User: The target is a NIPSNAP domain-containing protein from Ktedonobacterales.

Target sequence: MIITHIQYTVRAEYAAENQKYIRRILEDLRTLGRTDIGSSIFVKEDGKTFLHFLFCEHEEAEQTFFQLGSLQAWRTALVESSPEVPLTAPTRLSVVGSTAKLL

Starting nanobody, numbered sequentially along the chain: DVQLVESGGGLVQAGGSLRVSCAASGRAYILFAMGWFRQAPGKEREFVAAIITNDGRTYYADSVKGRFTISRDSAKNTVYLQMNSLKPEDTAVYYCAAGWYLSDAKGFSEDDFDYWGQGTQVTVSS

Modelled complex:
Amino acid sequence: MIITHIQYTVRAEYAAENQKYIRRILEDLRTLGRTDIGSSIFVKEDGKTFLHFLFCEHEEAEQTFFQLGSLQAWRTALVESSPEVPLTAPTRLSVVGSTAKLL
Amino acid sequence: DVQLVESGGGLVQAGGSLRVSCAASGRAYILFAMGWFRQAPGKEREFVAAIITNDGRTYYADSVKGRFTISRDSAKNTVYLQMNSLKPEDTAVYYCAAGWYLSDAKGFSEDDFDYWGQGTQVTVSS
């Protein structure tokens, strides 16, 4: 399983727009219907720091996710919004354990 | 990881043309931007050109505008730098660079790029 983590902080006035892009990504994933791709996305109490987690069984599933037009649109718009803490390269995580299914 | 391999460097007469290529492999699908830097002997590495992978927007250093063209073949994960009207001052090692995130669309520094090739020598003789 490939687990990828992304964190960034947007300008407060962009937070609602960022969530709109995120909803489009999640909608595309649901429409895609893949059981080997999952995503969970959170915002901190500040309302502007976002954490993305991507779960893929294989590299082909990860490639399919990164090729989504909605993902590319989100990344382009985020760059143009000049976030307070910029997006960094995706960080890989290892599973220590889970009491729930990740996919 | 992403691996970048340059090709197409060589010796060319002033006023001539040359095309260099960079092929990306591995996790190339994560890349947001690909581009070129160059380093002449005794000088710092400098930005030359970049292309945004999803929409094809291009950026050029002032010193090469109108002479150099960057392009991308998305099917091959390959970028090209067509260099026309070459001058002796274009002599340098040309490095392919690629990155996940672009922090400043108007100016590119080495810090904006996460992956680097080994470089290809371009020599322009008078």

Expert: All structures and binding outcomes here are computed predictions rather than measurements.

User: The binder's Tyr29, in CDR1, hydrogen-bonds to target Glu59 and Glu62 and rests against Gln63 and Phe66. Its neighbor Ile30 contacts target Phe66 and Arg75. Do Tyr29→Gln and Ile30→Met hurt binding?

Expert: Yes, predicted binding falls sharply, and the complex can no longer be modelled reliably. Losing the ring that lies against the target's helix is a plausible cause, but this pair cannot separate the two changes.

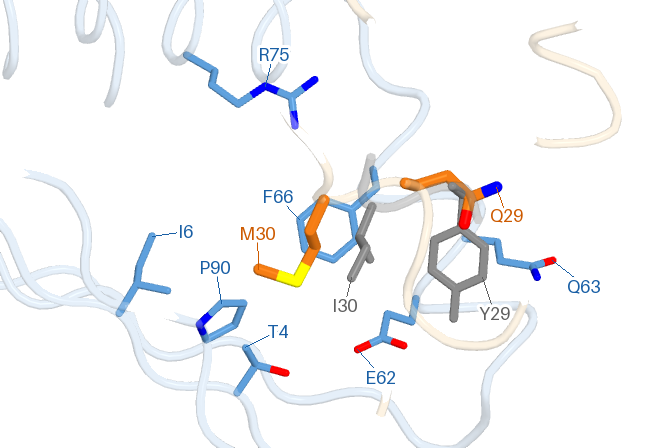
Tyr29→Gln and Ile30→Met near target Glu62, Phe66 and Arg75, with old side chains gray, new ones orange and target residues blue. Throughout, dashed lines are the polar contacts of just the one model drawn; the text goes by what most predictions agree on, which may be fewer bonds.

User: What's the outcome of Gly26→Leu, Tyr29→Phe and Asn54→Tyr? Gly26 grazes target Glu59, and Asn54 in CDR2 hydrogen-bonds to target Thr76 and the Gln72 backbone.

Expert: A predicted reduction from the starting design. Phe29 keeps the packing, Tyr54 leans on target Gln72, and Leu26 makes no stable contact. The hydrogen bonds from positions 29 and 54 are gone, which may contribute.

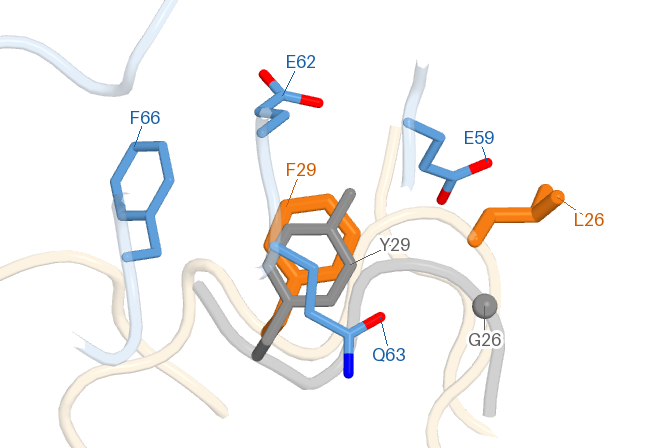
Tyr29→Phe and Gly26→Leu, with target Glu59, Glu62, Gln63 and Phe66.

User: Which way do Asn54→Ser, Trp100→Phe and Asp104→Ser shift affinity? Trp100, in CDR3, sits among target Ile6, Phe66, Arg75 and the Leu87 to Pro90 loop, hydrogen-bonding to the Thr88 backbone. Asp104 has no stable contact.

Expert: Upward in the predictions, and this variant becomes the current lead. Phe100 loses Thr88 but keeps the other packing and gains a backbone hydrogen bond to target Arg75. Ser54 only brushes the target, so Asn54's bonds appear dispensable, and Ser104 stays free. The smaller ring may suit this largely nonpolar pocket, though the changes share the credit.

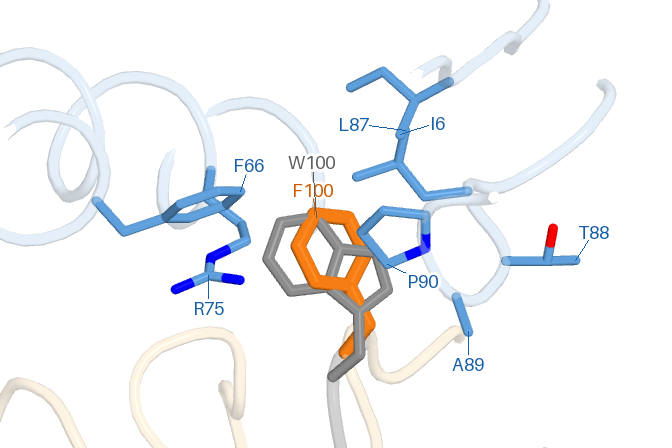
Trp100→Phe among target Ile6, Phe66, Arg75, Leu87 and Pro90.

User: Leu102 in CDR3 just reaches target Val79. Does Leu102→Phe hurt the current lead?

Expert: No, predicted binding is essentially unchanged, and the lead stays. Phe102 also only skims Val79, so the ring seems to find nothing more to cover.

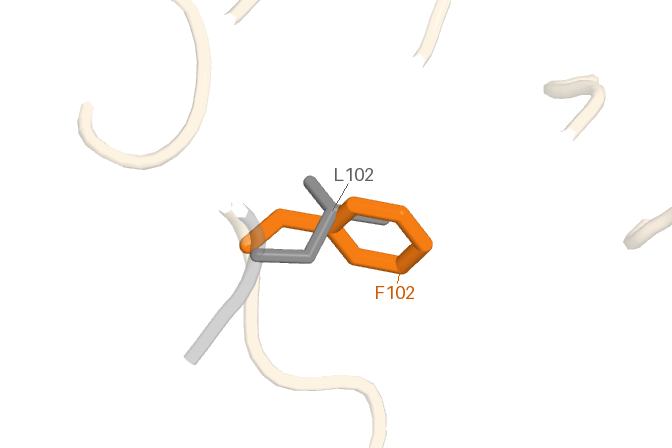
Leu102→Phe, with no target residue close enough to draw.

User: What comes of Tyr101→Lys with Tyr115→Leu? Tyr101 lies against target Leu78, Val79, Pro83, Pro86 and Leu87, hydrogen-bonding to the Leu78 backbone. Tyr115, at the end of CDR3, rests on target Ala89.

Expert: A reduction in predicted binding. Lys101 only grazes target Leu87, Leu115 loses contact, and the binder's Phe100 comes away from target Phe66 and Leu87. A charge beside this nonpolar patch may be unfavorable, or the loss of Tyr115 may be responsible.

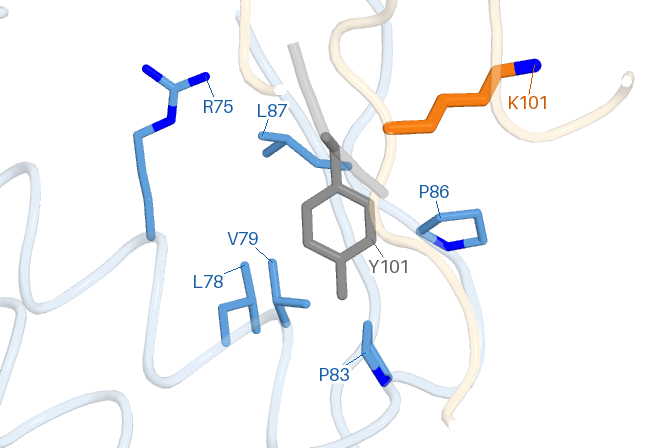
Tyr101→Lys near target Leu78, Val79, Pro86 and Leu87.

User: Predict the direction for Tyr29→Gln alone. In the current lead, Tyr29 hydrogen-bonds to target Glu62 and packs against Gln63 and Phe66.

Expert: Steeply downward in predicted affinity, with no trustworthy binding pose. This change is enough to do the damage without Ile30→Met. Glutamine can hydrogen-bond, so the missing feature is probably the flat ring.

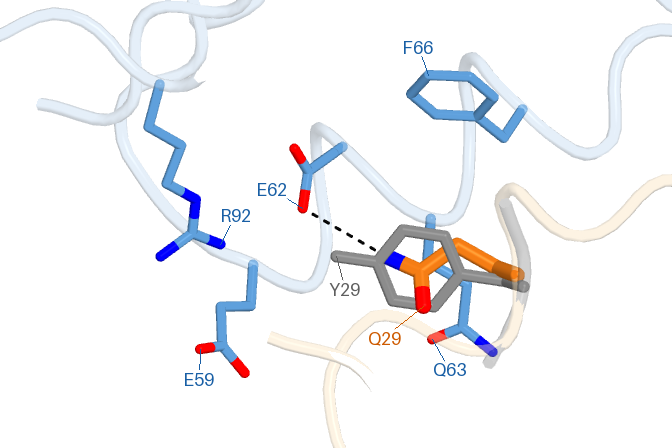
Tyr29→Gln beside target Glu59, Glu62, Gln63 and Phe66.

User: Do Phe32→Tyr and Ala105→Phe hurt binding? Phe32 in CDR1 contacts target Arg75, Thr76 and Val79, while Ala105 in CDR3 has no lasting contact.

Expert: No, they are predicted to help greatly, and both enter the current lead. Tyr32 adds a hydrogen bond to target Thr76, and Phe105 covers Thr76, Val79 and Glu80. A polar bond and fresh packing on one helix face could both contribute, though their shares are unknown.

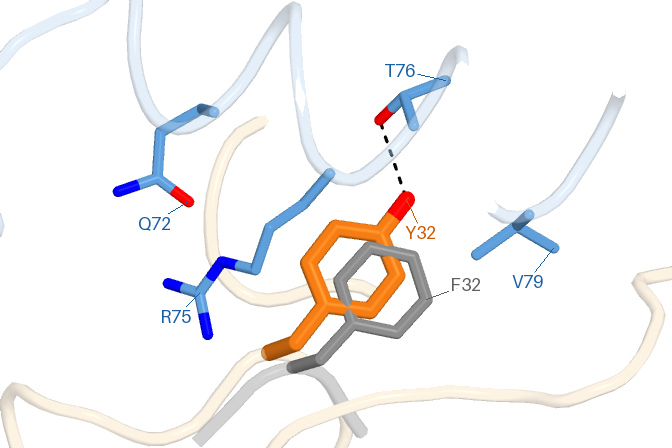
Phe32→Tyr with target Gln72, Arg75, Thr76 and Val79.

User: What's the outcome of Phe100→Trp with Tyr101→Leu? Phe100 occupies the pocket by target Ile6 and Phe66, and Tyr101 now hydrogen-bonds to the backbone of target Leu78 and Val79.

Expert: A large predicted reduction. Trp100 reaches target Trp74 and bonds to the Thr88 backbone, while Leu101 packs against Arg75, Val79 and Leu87 without tyrosine's hydrogen bonds. The binder's Tyr29 also lets go of target Glu59. The bigger ring may shift the fit despite its added contacts, but either change could be responsible.

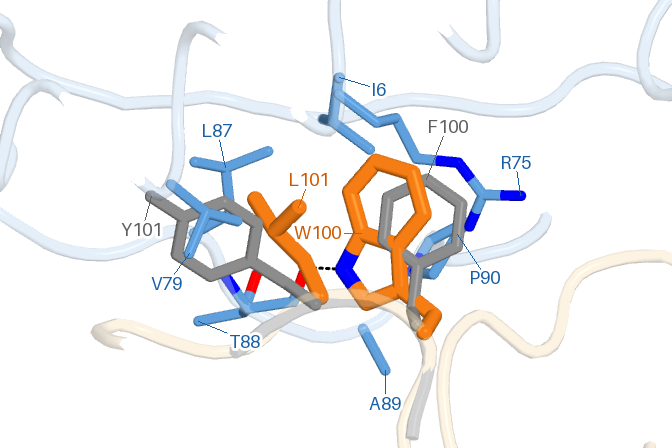
Phe100→Trp and Tyr101→Leu near target Ile6, Arg75, Val79 and Leu87.

User: Which way does Tyr101→Gly move affinity? Besides those backbone bonds, Tyr101 packs against target Leu78, Val79, Pro86 and Leu87.

Expert: Upward; affinity likely rises, and Gly101 joins the current lead. Glycine hardly meets the target, but the binder's Ser103 now reaches target Pro86, Phe100 trades Ala89 for Thr88, and Arg27 bonds to target Thr4. Glycine may let CDR3 settle in a way that tyrosine, lysine and leucine do not.

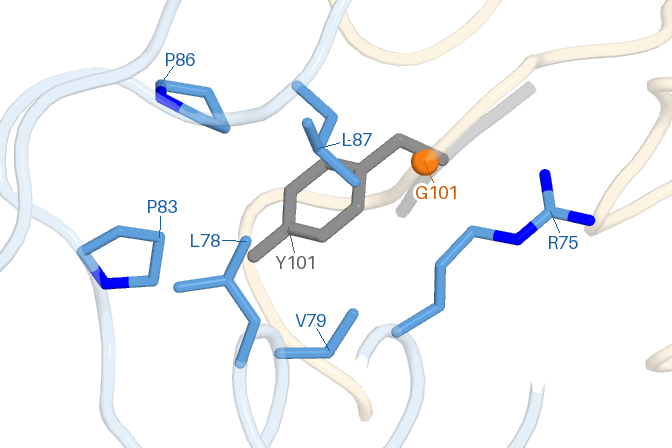
Tyr101→Gly near target Leu78, Val79, Pro86 and Leu87.

User: Phe100 is still in its pocket, and Leu102 now rests on target Val79. Do Phe100→Trp and Leu102→Glu hurt?

Expert: Yes, predicted binding suffers badly. Trp100 again bonds to the target's Thr88 backbone, but Glu102 leaves Val79, and the binder's Tyr32 and Phe105 lose their bond and packing, respectively, with target Thr76. Both ring bulk and a charge beside nonpolar surface are plausible causes.

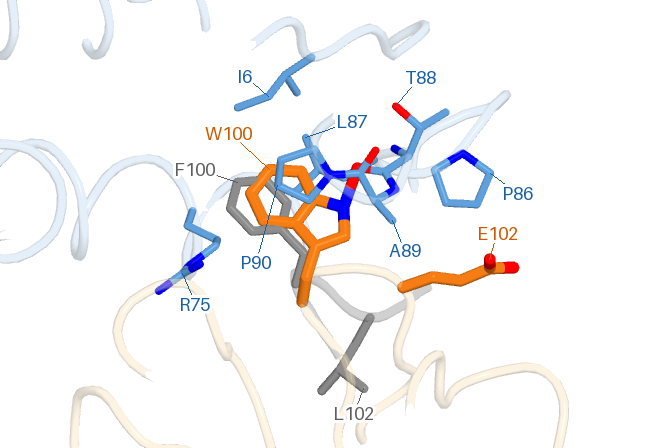
Phe100→Trp and Leu102→Glu near target Ile6, Arg75, Pro86 and Leu87.

User: What does Tyr32→Trp do? Tyr32 lies against target Arg75, Thr76 and Val79 and hydrogen-bonds to Thr76.

Expert: It reduces predicted binding. Trp32 touches the same residues without the hydrogen bond, and the binder's Phe105 comes off target Thr76. Tyrosine's hydroxyl probably matters here, and the larger ring may also disturb its neighbors.

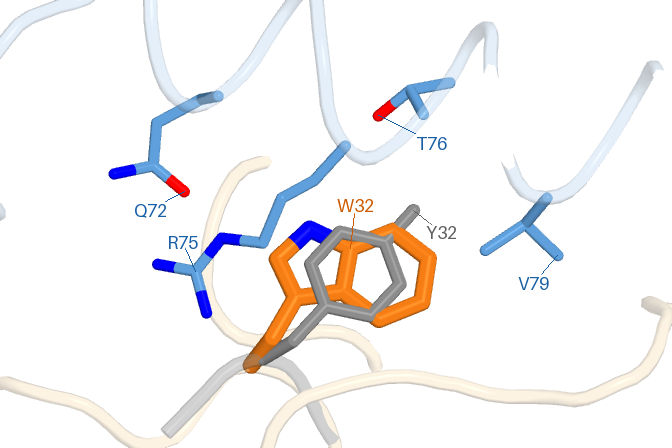
Tyr32→Trp with target Gln72, Arg75, Thr76 and Val79.

User: Predict the direction for Arg57→Leu with Asp114→His. Arg57 in CDR2 now only brushes target Thr76 and Glu80. Asp114 in CDR3 contacts target Thr88 and Ala89, bonding to the Ala89 backbone.

Expert: Neither direction; affinity is likely unchanged, and the lead stays. Leu57 makes no stable contact, and His114 keeps the packing without the bond. Neither original charge seems essential.

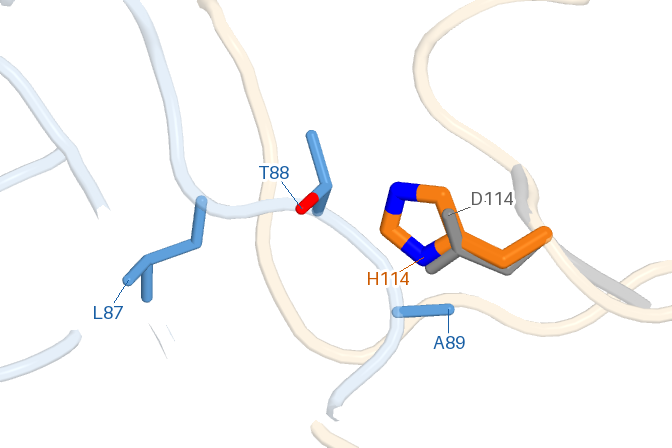
Asp114→His beside target Leu87, Thr88 and Ala89.

User: Leu31 in CDR1 only skims target Arg75. Does Leu31→Asp hurt binding?

Expert: Yes, the predicted loss is large. Asp31 also just skims Arg75, forming no salt bridge, and the binder's Phe105 loses target Thr76. These contacts don't explain so big a drop. Leucine may support the binder's loops in a way a charged residue cannot.

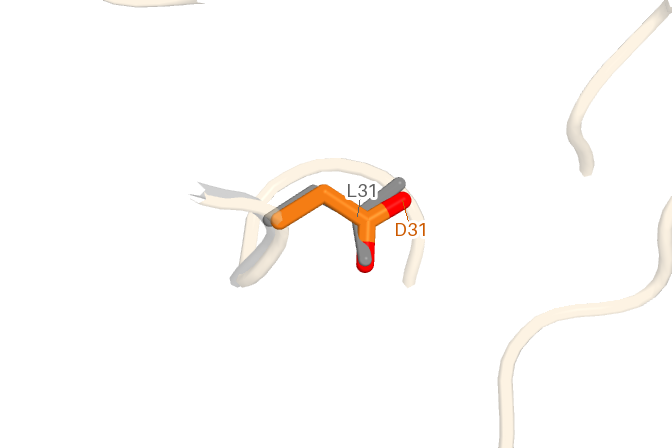
Leu31→Asp, with no target residue near enough to show.

User: What's the outcome of Arg57→Gln, Ser104→Tyr and Tyr115→Met? Arg57 is marginal, Ser104 grazes target Val79, and Tyr115 rests on target Ala89.

Expert: A large reduction in predicted binding. None of the new residues holds a contact, Tyr32 loses its bond to target Thr76, and Phe105 leaves Thr76 and Glu80. Since an earlier variant tolerates losing Arg57, bulk at 104 or the missing ring at 115 seems more likely to matter.

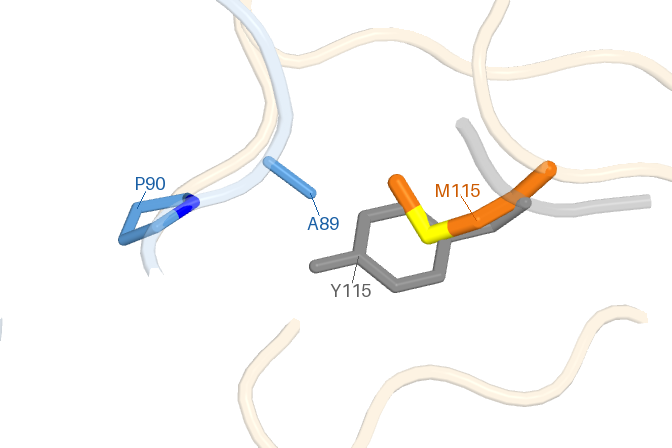
Tyr115→Met near target Ala89 and Pro90.

User: Which way do Tyr29→His, Leu31→Val and Asp114→Thr shift affinity? The old residues contact the target's Glu62 helix, the edge of Arg75, and Thr88 and Ala89, respectively.

Expert: Neither way in the predictions, so the lead is kept. His29 packs along the helix and retains the bond to target Glu62, Val31 grazes Arg75, and Thr114 touches Ala89. Histidine probably substitutes because it offers both a ring and a hydrogen-bonding group, while valine keeps position 31 nonpolar.

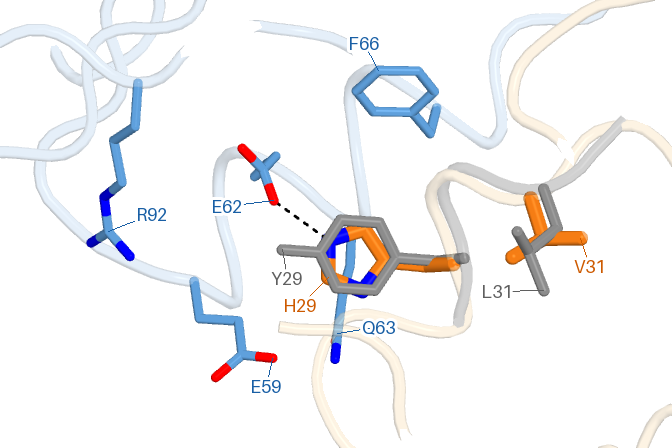
Tyr29→His and Leu31→Val, with target Glu59, Glu62, Gln63 and Phe66.

User: Do Tyr32→Phe and Phe100→Trp hurt? Tyr32 bonds to target Thr76, and Phe100 packs between target Phe66 and Leu87.

Expert: Yes, binding is predicted to weaken. Phe32 keeps its packing but cannot make the hydrogen bond, and Trp100 adds contacts with target Trp74 and Ala89. Every return to Trp100 fares worse, suggesting that phenylalanine fits better, although another change always accompanies it.

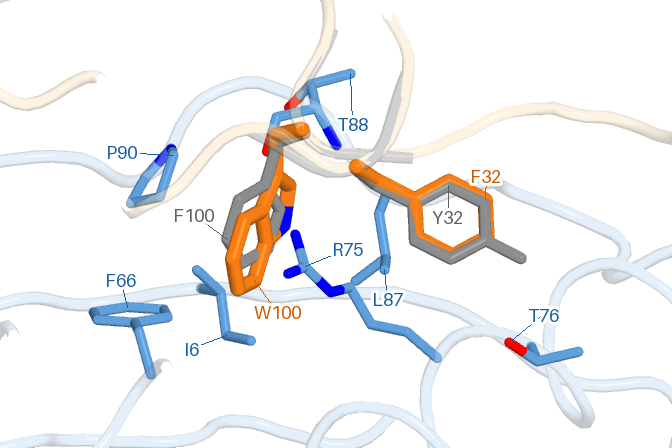
Phe100→Trp and Tyr32→Phe among target Phe66, Arg75, Thr76 and Leu87.

User: What comes of Arg27→Tyr, Ser54→Arg and Phe100→Met? Arg27 in CDR1 forms a salt bridge with target Glu62, bonds to Thr4 and lies against Arg92. Ser54 touches target Gln72, and Phe100 fills the pocket.

Expert: A severe predicted reduction, with no dependable model of the complex. Removing both the salt bridge and the pocket's ring could explain it, but the individual effects cannot be separated.

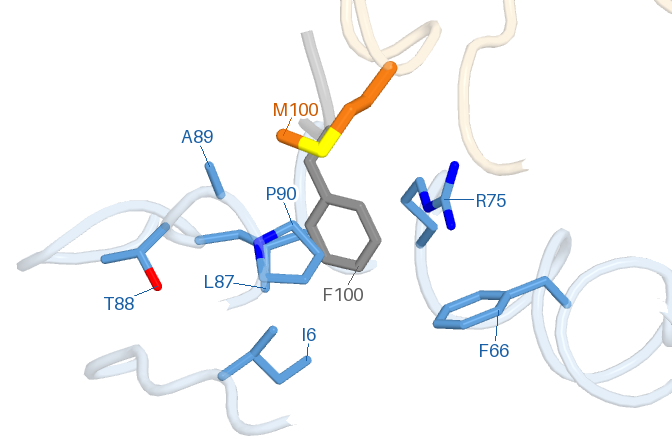
Phe100→Met among target Ile6, Phe66, Arg75, Leu87 and Pro90.

User: Predict the direction for Arg27→Ser, Tyr29→Arg and Leu102→Tyr. Arg27 and Tyr29 both engage target Glu62, and Leu102 contacts target Val79.

Expert: Far downward in predicted affinity, again without a reliable pose. Arginine at 29 could in principle pair with Glu62, yet it does not compensate. That fits a need for a ring there, though the other changes may contribute.

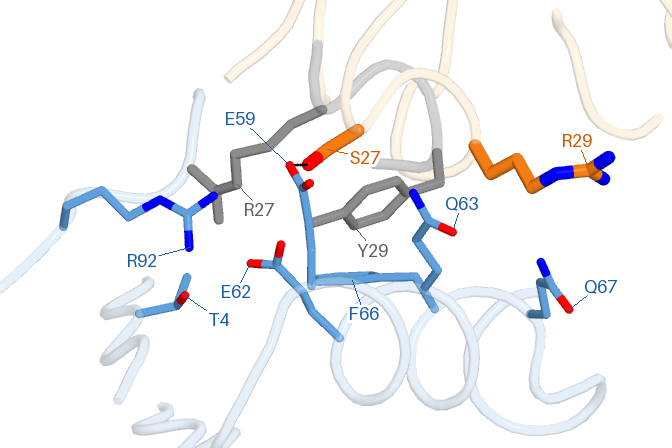
Arg27→Ser and Tyr29→Arg near target Thr4, Glu62, Phe66 and Arg92.

User: Do Ile30→Met, Arg57→Phe and Ser103→Asn hurt? Ile30 packs against target Phe66 and Pro90, and its backbone bonds to Arg75. Arg57 is marginal, and Ser103 touches target Pro86.

Expert: Yes, predicted binding drops. Met30 and Asn103 keep their predecessors' contacts, and Phe57 makes none. Elsewhere, the binder's Tyr32 and Phe100 lose packing against target Thr76 and Arg75, respectively. The fit may have loosened, but the contacts point to no single cause.

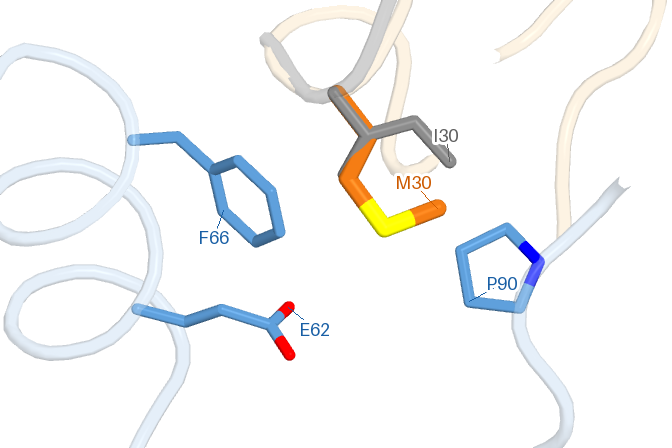
Ile30→Met with target Glu62, Phe66 and Pro90.

User: Which design comes out best?

Expert: The current lead, which carries Phe32→Tyr, Asn54→Ser, Trp100→Phe, Tyr101→Gly, Asp104→Ser and Ala105→Phe. It is predicted to bind far better than the starting nanobody, with a confidently modelled interface.

Its sequence: DVQLVESGGGLVQAGGSLRVSCAASGRAYILYAMGWFRQAPGKEREFVAAIITSDGRTYYADSVKGRFTISRDSAKNTVYLQMNSLKPEDTAVYYCAAGFGLSSFKGFSEDDFDYWGQGTQVTVSS

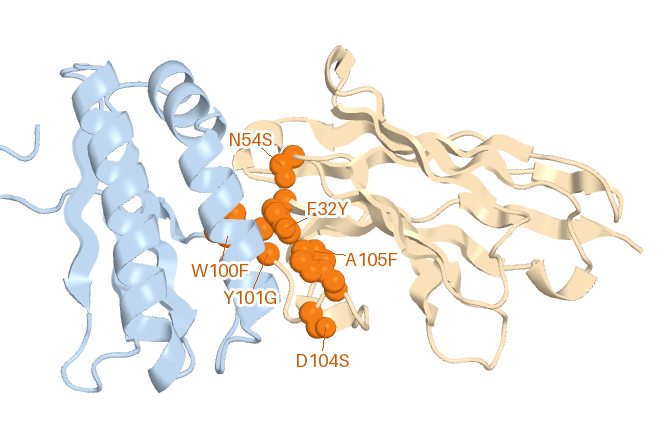
The final complex, with the target pale blue, the binder pale orange and side chains that differ from the start as orange spheres.

User: What does this target want from a binder?

Expert: The predictions favor aromatic rings at a few sites. Binder position 29 wants a ring that can hydrogen-bond, tyrosine or histidine, against target Glu62 and Phe66, with Arg27 supplying a salt bridge and Ile30 packing alongside. Phenylalanine at 100 suits the pocket of target Ile6, Phe66, Leu87 and Pro90. Tyr32 and Phe105 cover the target helix around Thr76 and Val79, with the tyrosine bonding to Thr76.

They also favor glycine at 101, nonpolar residues at 31 and 102, and keeping Tyr115, while 57 and 114 appear more tolerant. They argue against glutamine at 29, aspartate at 31 and tryptophan at 32. Less certainly, because other changes come with them, they disfavor arginine at 29, tryptophan at 100 and charges at 101 or 102.